User: The target is the acyl-coenzyme A thioesterase THEM4: MAGPEDVLNGGIIATIIDCHSICTAIADAYRRENREINTKPFIWYVTASLKIDYLRPTPIAELVTLRSRIKEVKGKKTIVLCSLYSGDEERVKAEVVAVRVPVDMWYKG

The starting binder is a nanobody: QVQLQESGGGLVQAGGSLRLSCAASGSGSKILVMGWYRQAPGKQREFVAISALHERPYAGSVKGRFTISRDNAKNTVYLQMNSLEPEDTAVYYCNVIDTDGEYWGQGTQVTVSA

Computed backbone of the complex, before any changes:
Amino acid sequence: MAGPEDVLNGGIIATIIDCHSICTAIADAYRRENREINTKPFIWYVTASLKIDYLRPTPIAELVTLRSRIKEVKGKKTIVLCSLYSGDEERVKAEVVAVRVPVDMWYKG
Amino acid sequence: QVQLQESGGGLVQAGGSLRLSCAASGSGSKILVMGWYRQAPGKQREFVAISALHERPYAGSVKGRFTISRDNAKNTVYLQMNSLEPEDTAVYYCNVIDTDGEYWGQGTQVTVSA
């Protein structure tokens, strides 16, 4: 792990925010279609953009909470606002752009 | 506002290769996603590949044969199409999503002969 010993690494924070935000977009799409989560045909999103503001250090020993909401849905594009909290203090603020992709996706990169 | 210039289509024999290009210009906002779709005669437009932040999903029918790549300095996306089959015959459309909206190219014809 790179970074100071008692704070959570910024790259790990970005990974957590990305994952949670994509899950939020997926759940929102199932809800908008009035379908139970993880039912066929499957809904999936990929990350198009991450904008992350690291406002304060995140102590590694403290519980973190993620709070997210949908800012906008336009066609294949969903914008998710996500904040990471520790001790009721906003540590990181992010805007994540997610793009819906077809069910039978395979990726190669 | 956003203008897409597609190129690289043409006629090729089965087993051959083509490289498509799509250059985006005129965007006043950040280009987020670039990709390719295709439409064969009498069929609906179908997904081929997109280049997102760090993922490049492909349609199952083209996996292993097509490779998407992107030059962000030129706002240009490419599709390298290898081992072409007659079933790949279609009009290929460039697709771009920026901060403001979604845009489509005019299409470039790819014809694969047996």

Where does it sit?

Expert: It lies across target strands bearing Val46 to Ser49, Lys77, Val97 and Val99, and reaches loops at Lys76 and from Val101 to Tyr107. All structures and binding changes here are computed predictions rather than measurements. Numbering runs sequentially along each chain, without an antibody scheme. Each trial alters the baseline, meaning the best binder so far.

User: Would isoleucine in place of Glu55, with methionine in place of Arg56, make the binder better?

Expert: Probably not; it looks far worse. In CDR2, Glu55 rests against target Val46, while Arg56 only grazes target Tyr107. The variant cannot be placed reliably, so its contacts offer no explanation.

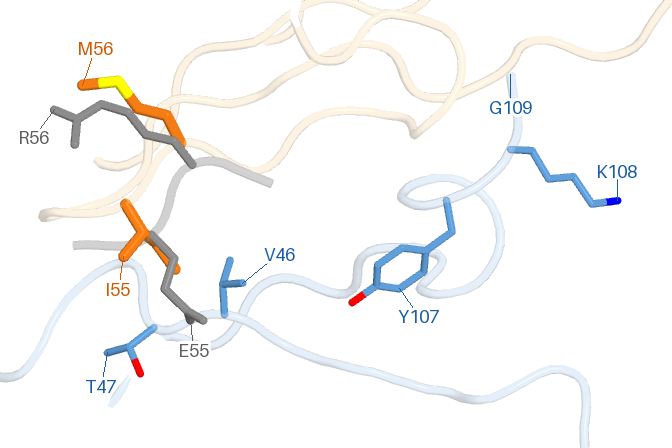
Isoleucine and methionine at binder positions 55 and 56 near target Val46 and Tyr107, with old side chains gray, new ones orange and target residues blue. Dashes in these pictures mark polar contacts in a single prediction; a bond that most other predictions lack is treated as absent in the text.

User: How does asparagine in place of Glu55, with methionine in place of Pro57, change affinity?

Expert: It is predicted to lower it. The original residues lie against target Val46 and Met105, respectively. No dependable arrangement emerges for the variant, and either substitution could be responsible.

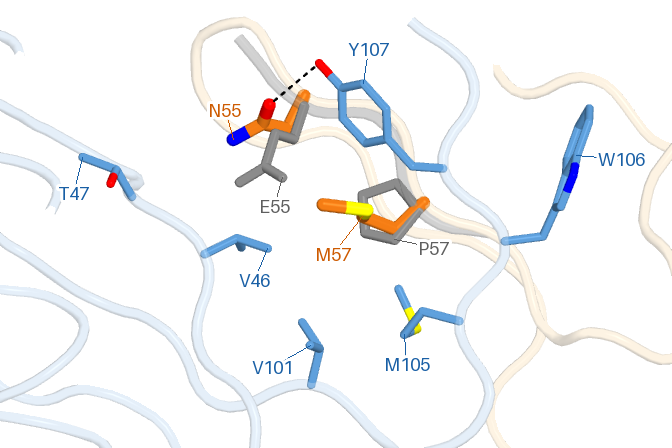
Binder Asn55 and Met57 near target Val46 and Met105.

User: Is binding gained or reduced with tyrosine in place of Ile50 and asparagine in place of Ala52?

Expert: Greatly reduced, by prediction. In CDR2, Ile50 skims target Val101 and Ala52 sits against target Val46. Both replacements add bulk and polarity, but where they would settle is uncertain.

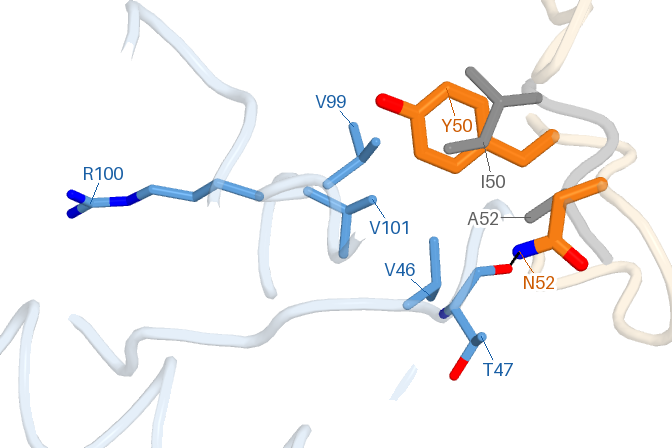
Binder Tyr50 and Asn52 near target Val46, Val99 and Val101.

User: Does phenylalanine in place of Ala52, with valine in place of Thr99, favour binding or disfavour it?

Expert: It strongly disfavours predicted binding. Ala52 meets target Val46, and Thr99 in CDR3 makes a backbone hydrogen bond to target Lys77. A ring might crowd the alanine's spot, though there is no trustworthy structure to show it.

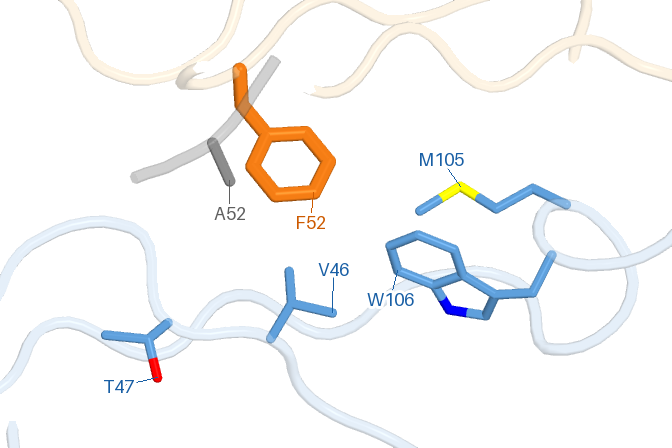
Binder Phe52 near target Val46 and Thr47.

User: Would asparagine in place of Asp98 make the binder better?

Expert: Probably not; it looks unchanged. Either residue at this CDR3 position only brushes target Lys77, which suggests the charge contributes little. The baseline keeps Asp98.

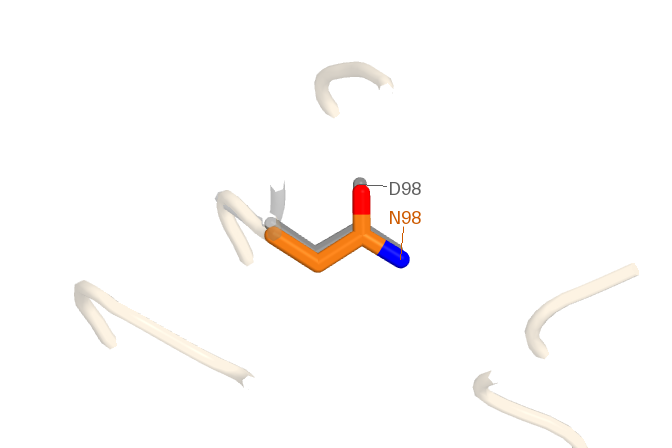
Binder Asn98, with no target residue close enough to draw.

User: How does tyrosine in place of Ala52, with serine in place of Asp98, change affinity?

Expert: Predicted affinity falls sharply, and the variant has no reliable placement. Since removing the charge at 98 seems harmless, the ring facing target Val46 is the likelier cause, though this trial cannot separate them.

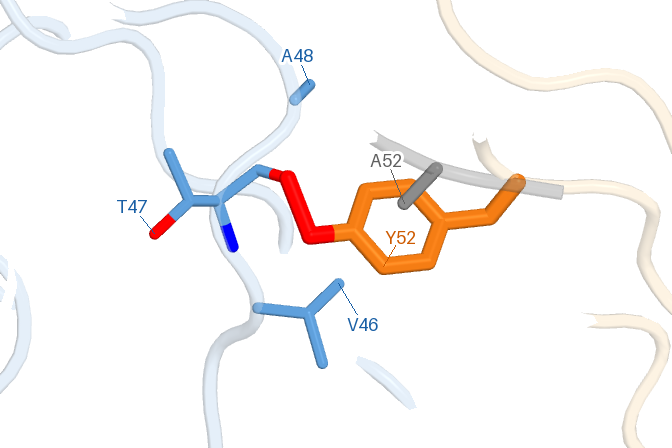
Binder Tyr52 near target Val46, Thr47 and Ala48.

User: Is binding gained or reduced with glutamate in place of Leu32?

Expert: Gained, as modelled. Leu32 in CDR1 leans on target Val97. Glutamate keeps that contact and adds a salt bridge to target Lys77, plausibly because its carbon stem covers the valine while its charged tip reaches the lysine. Elsewhere, binder Glu55 gains contact with target Tyr107, and binder Tyr58 with target Trp106. Glu32 joins the baseline.

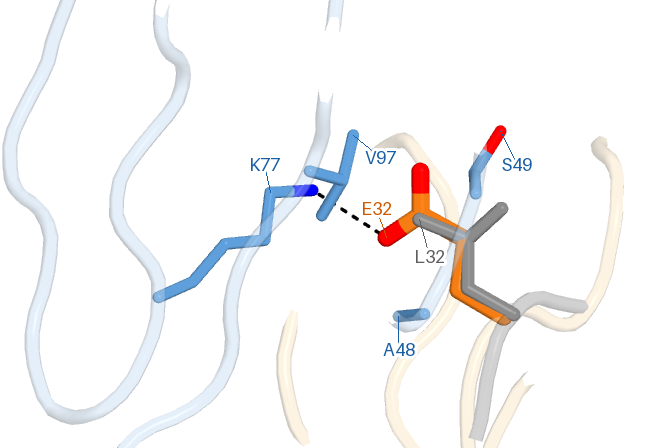
Binder Glu32 near target Lys77 and Val97.

User: Does leucine in place of Glu32, with aspartate in place of Leu53, favour binding or disfavour it?

Expert: It disfavours it in the prediction. Leu32 gives up the salt bridge. Leu53 in CDR2 pairs backbone to backbone with target Thr47 and lies along that strand through Leu50, whereas aspartate hardly reaches target Thr47 and Ala48. Binder Ala52 also loses target Val46, although binder Asp100 gains a backbone hydrogen bond to target Lys74. The reversal at 32 obscures what aspartate itself costs.

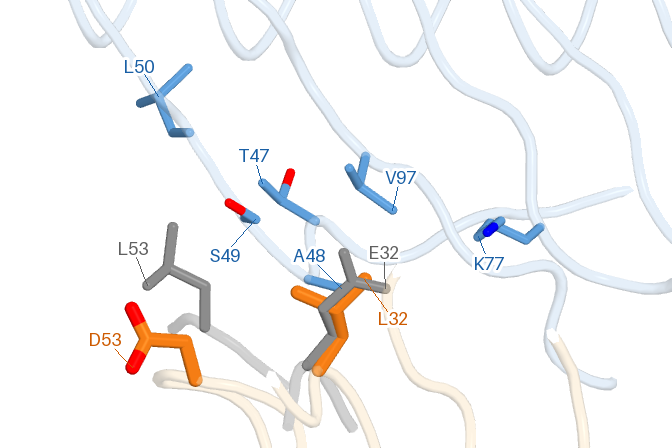
Binder Asp53 and Leu32 near target Thr47, Ala48, Lys77 and Val97.

User: Would phenylalanine in place of Ala52, alone, make the binder better?

Expert: Probably not; it looks far worse, with no convincing fit to the target. This isolates position 52 and suggests that the space beside target Val46 admits a methyl group but not a ring.

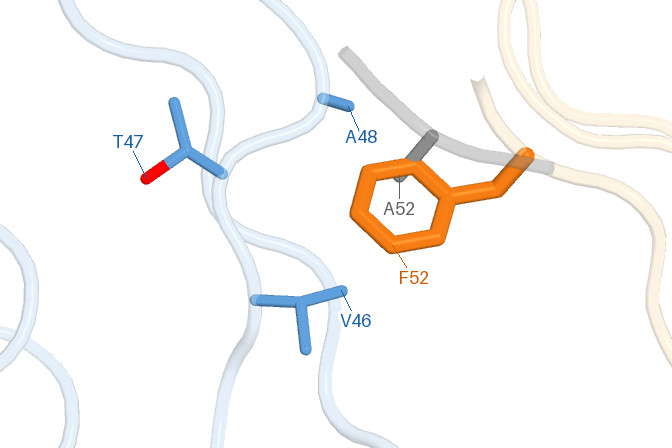
Binder Phe52 near target Val46, Thr47 and Ala48.

User: How does phenylalanine in place of Pro57, with aspartate in place of Tyr58, change affinity?

Expert: It is expected to lower it greatly. In this baseline, Pro57 nestles among target Val46, Met105 and Tyr107. Tyr58 touches target Trp106 and Lys108 and pairs with the tryptophan's backbone. Losing proline's rigidity might unsettle this stretch, but the new contacts cannot be determined.

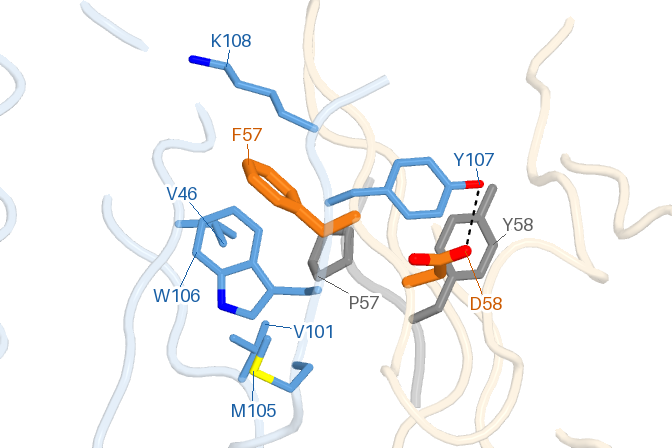
Binder Phe57 and Asp58 near target Met105, Trp106 and Tyr107.

User: Is binding gained or reduced with methionine in place of Glu55?

Expert: Reduced, by prediction. Methionine keeps the contact with target Val46 but loses target Tyr107, and binder Tyr58 parts from target Lys108. A greasier side chain apparently does not help here, even beside a valine.

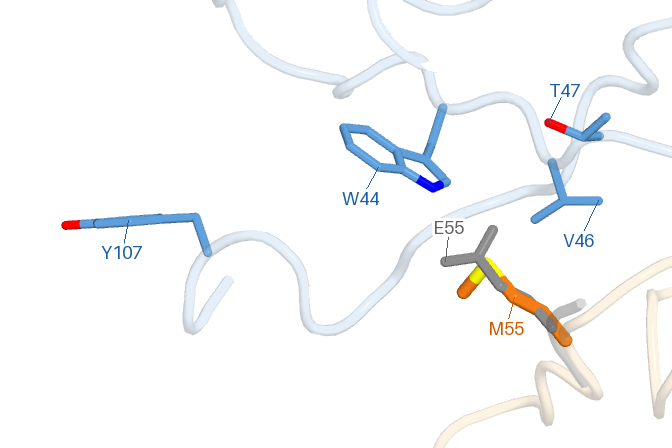
Binder Met55 near target Val46 and Tyr107.

User: Does tyrosine in place of Ile50, with asparagine in place of Asp98, favour binding or disfavour it?

Expert: It favours predicted binding. Ile50 contacts target Val101; tyrosine covers target Val99 as well, and hydrogen bonds to target Lys76. A ring with a polar tip suits valines bordered by a lysine. Asn98 keeps the backbone hydrogen bond that Asp98 now makes to target Lys77, while binder Tyr58 loses its hold on target Trp106 and Lys108.

Asn98 alone looks neutral in the starting binder, so tyrosine probably supplies the gain, which casts suspicion on Asn52 in the earlier pairing. Both substitutions enter the baseline.

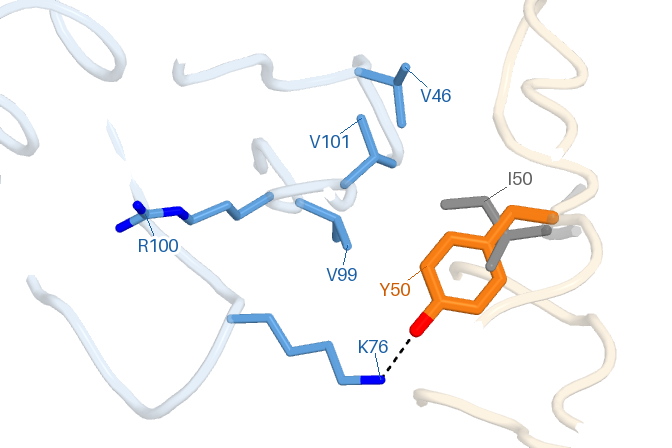
Binder Tyr50 near target Lys76, Val99 and Val101.

User: Would tyrosine in place of Thr99, with aspartate in place of Gly101, make the binder better?

Expert: Probably, yes. In CDR3, Tyr99 retains the backbone hydrogen bond to target Lys77, lies over target Ile79, Glu95 and Val97, and hydrogen bonds to target Lys71 and Glu95. Asp101 forms a salt bridge with target Lys74, where glycine has no lasting contact.

Binder Glu32 trades its salt bridge for a hydrogen bond to target Ser49, binder Ile97 gains target Lys77, and binder Pro57 leaves target Val46 and Val101. Both substitutions are carried forward, with their shares of the gain unresolved.

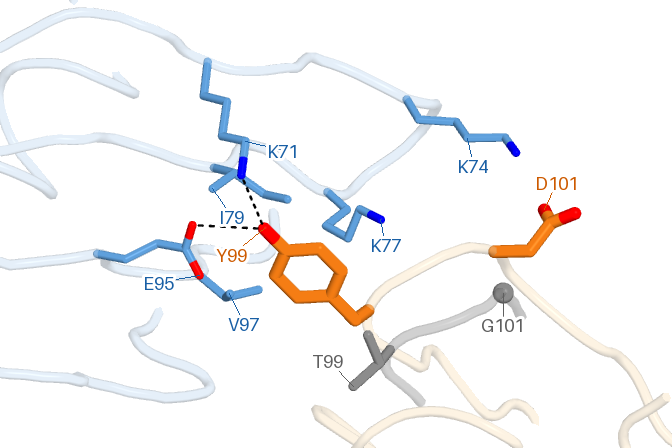
Binder Tyr99 and Asp101 near target Lys71, Lys74, Ile79 and Glu95.

User: How does phenylalanine in place of Pro57, with aspartate in place of Tyr99, change affinity?

Expert: Computed affinity drops steeply, and no credible complex emerges. Pro57 now rests on target Trp106. Aspartate lacks tyrosine's reach and could repel target Glu95, but either substitution may do the damage.

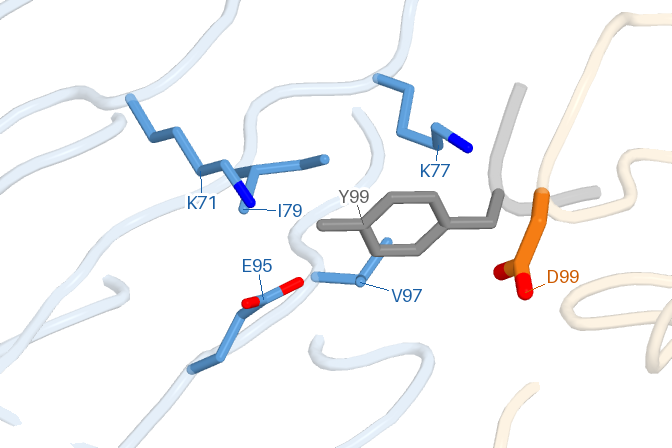
Binder Asp99 near target Lys71, Ile79 and Glu95.

User: Is binding gained or reduced with isoleucine in place of Ala59 and proline in place of Asp100?

Expert: Much reduced, as modelled. Ala59 touches target Met105, and Asp100 makes a backbone hydrogen bond to target Lys74. Isoleucine could crowd its neighbour, or proline could distort CDR3; the variant's placement is too uncertain to tell.

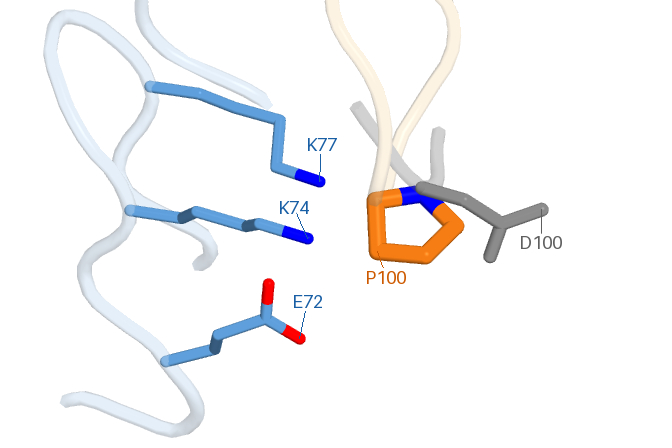
Binder Pro100, laid onto the earlier design's pose, near target Glu72, Lys74 and Lys77.

User: Does aspartate in place of Glu32 favour binding or disfavour it?

Expert: It is predicted to disfavour it. Aspartate touches target Ala48 but loses both the hydrogen bond to target Ser49 and the contact with target Val97. The charge is the same, so glutamate's extra length seems to matter.

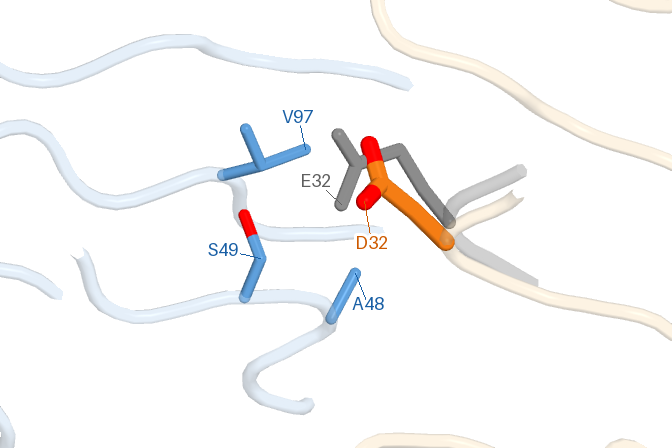
Binder Asp32 near target Ala48, Ser49 and Val97.

User: Would leucine in place of Tyr58, with glutamine in place of Asp101, make the binder better?

Expert: Probably not; it looks unchanged. Tyr58's backbone bond to target Trp106, present again in this baseline, gives way to a faint contact with target Met105. Glutamine forfeits the salt bridge to target Lys74. The contacts do not explain why these losses cost so little, and the baseline stays.

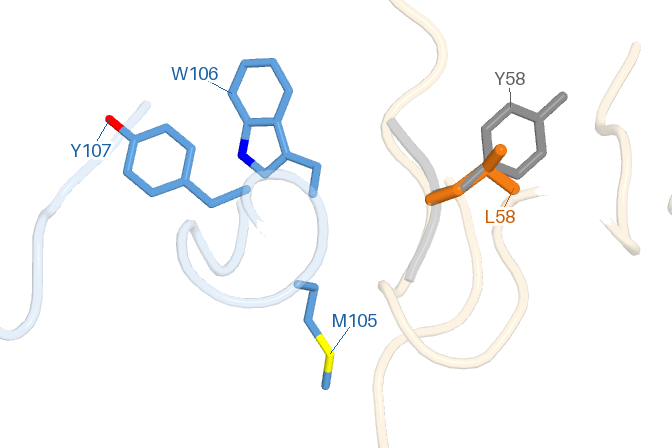
Binder Leu58 near target Met105 and Trp106.

User: How does arginine in place of Glu55, with leucine in place of Arg56, change affinity?

Expert: It lowers the predicted affinity. Arg55 meets target Tyr107 instead of Val46 and Trp106, while position 56 stays at the fringe of that target loop. The altered contacts or reversed charge at 55 may be responsible, though neither substitution is isolated.

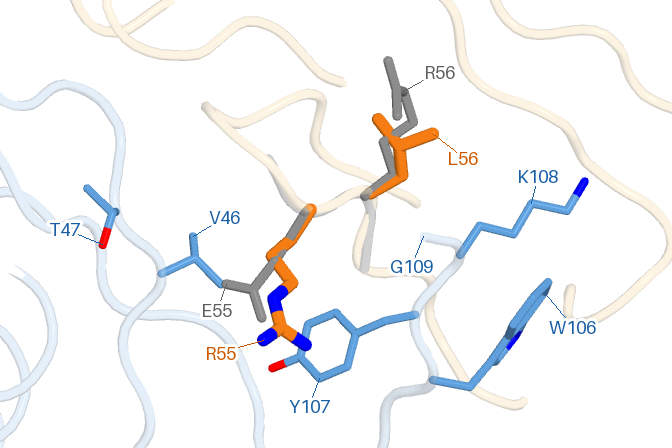
Binder Arg55 and Leu56 near target Val46, Trp106 and Tyr107.

User: Is binding gained or reduced with leucine in place of Tyr58, alone?

Expert: Neither; predicted binding is about the same. Leucine loses the backbone bond and only skims target Met105 and Trp106, suggesting that tyrosine is dispensable here. The baseline keeps Tyr58.

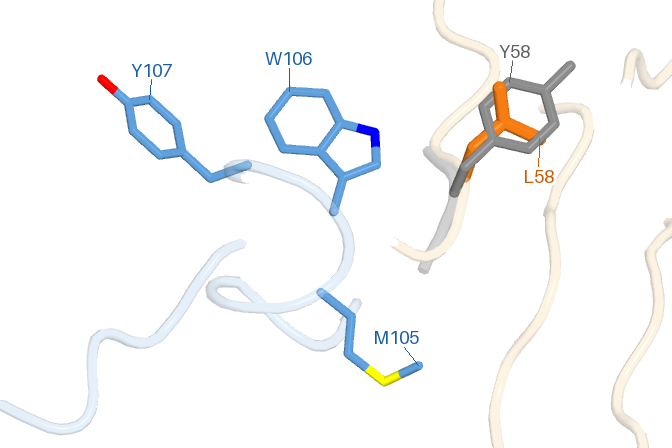
Binder Leu58 near target Met105, Trp106 and Tyr107.

User: Which design comes out best?

Expert: The one carrying Glu32, Tyr50, Asn98, Tyr99 and Asp101. It is predicted to bind far better than the start, with moderate confidence in its interface.

Its sequence is: QVQLQESGGGLVQAGGSLRLSCAASGSGSKIEVMGWYRQAPGKQREFVAYSALHERPYAGSVKGRFTISRDNAKNTVYLQMNSLEPEDTAVYYCNVINYDDEYWGQGTQVTVSA

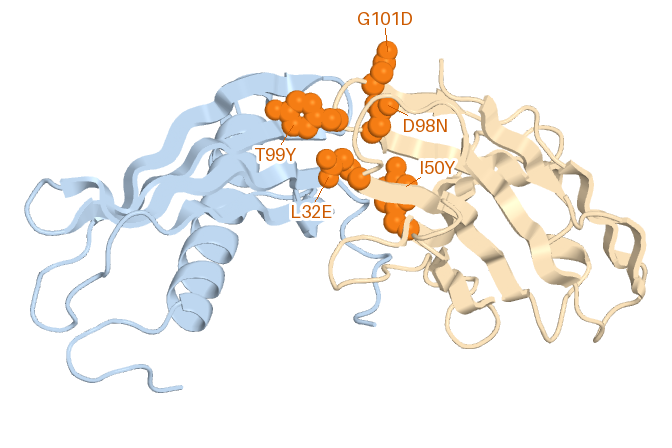
The final complex, with the target pale blue, the binder pale orange and side chains that differ from the start as orange spheres.

User: What does this target want from a binder?

Expert: The predictions favour side chains that cover its hydrophobic strand residues while reaching polar neighbours. Glutamate at binder position 32 spans target Val97 and Ser49, and tyrosine at 50 spans target Val99, Val101 and Lys76. Tyrosine at 99, introduced alongside Asp101, covers target Ile79 and reaches target Lys71 and Glu95.

In CDR2, they favour keeping small Ala52 and acidic Glu55 beside target Val46 and, less certainly, Leu53 and Pro57. Binder Tyr37, Asn95 and Glu102 give target Lys76 polar partners, while binder Val33, Phe47 and Ile97 add hydrophobic contact, though no trial varies these. Binder positions 58, 98 and 101 appear more tolerant.

The predictions argue against a bulky ring at 52, a shorter acid at 32 and methionine at 55. Aspartate at 53 or 99, phenylalanine at 57, isoleucine at 59 and proline at 100 also look risky, though that evidence comes only from paired substitutions.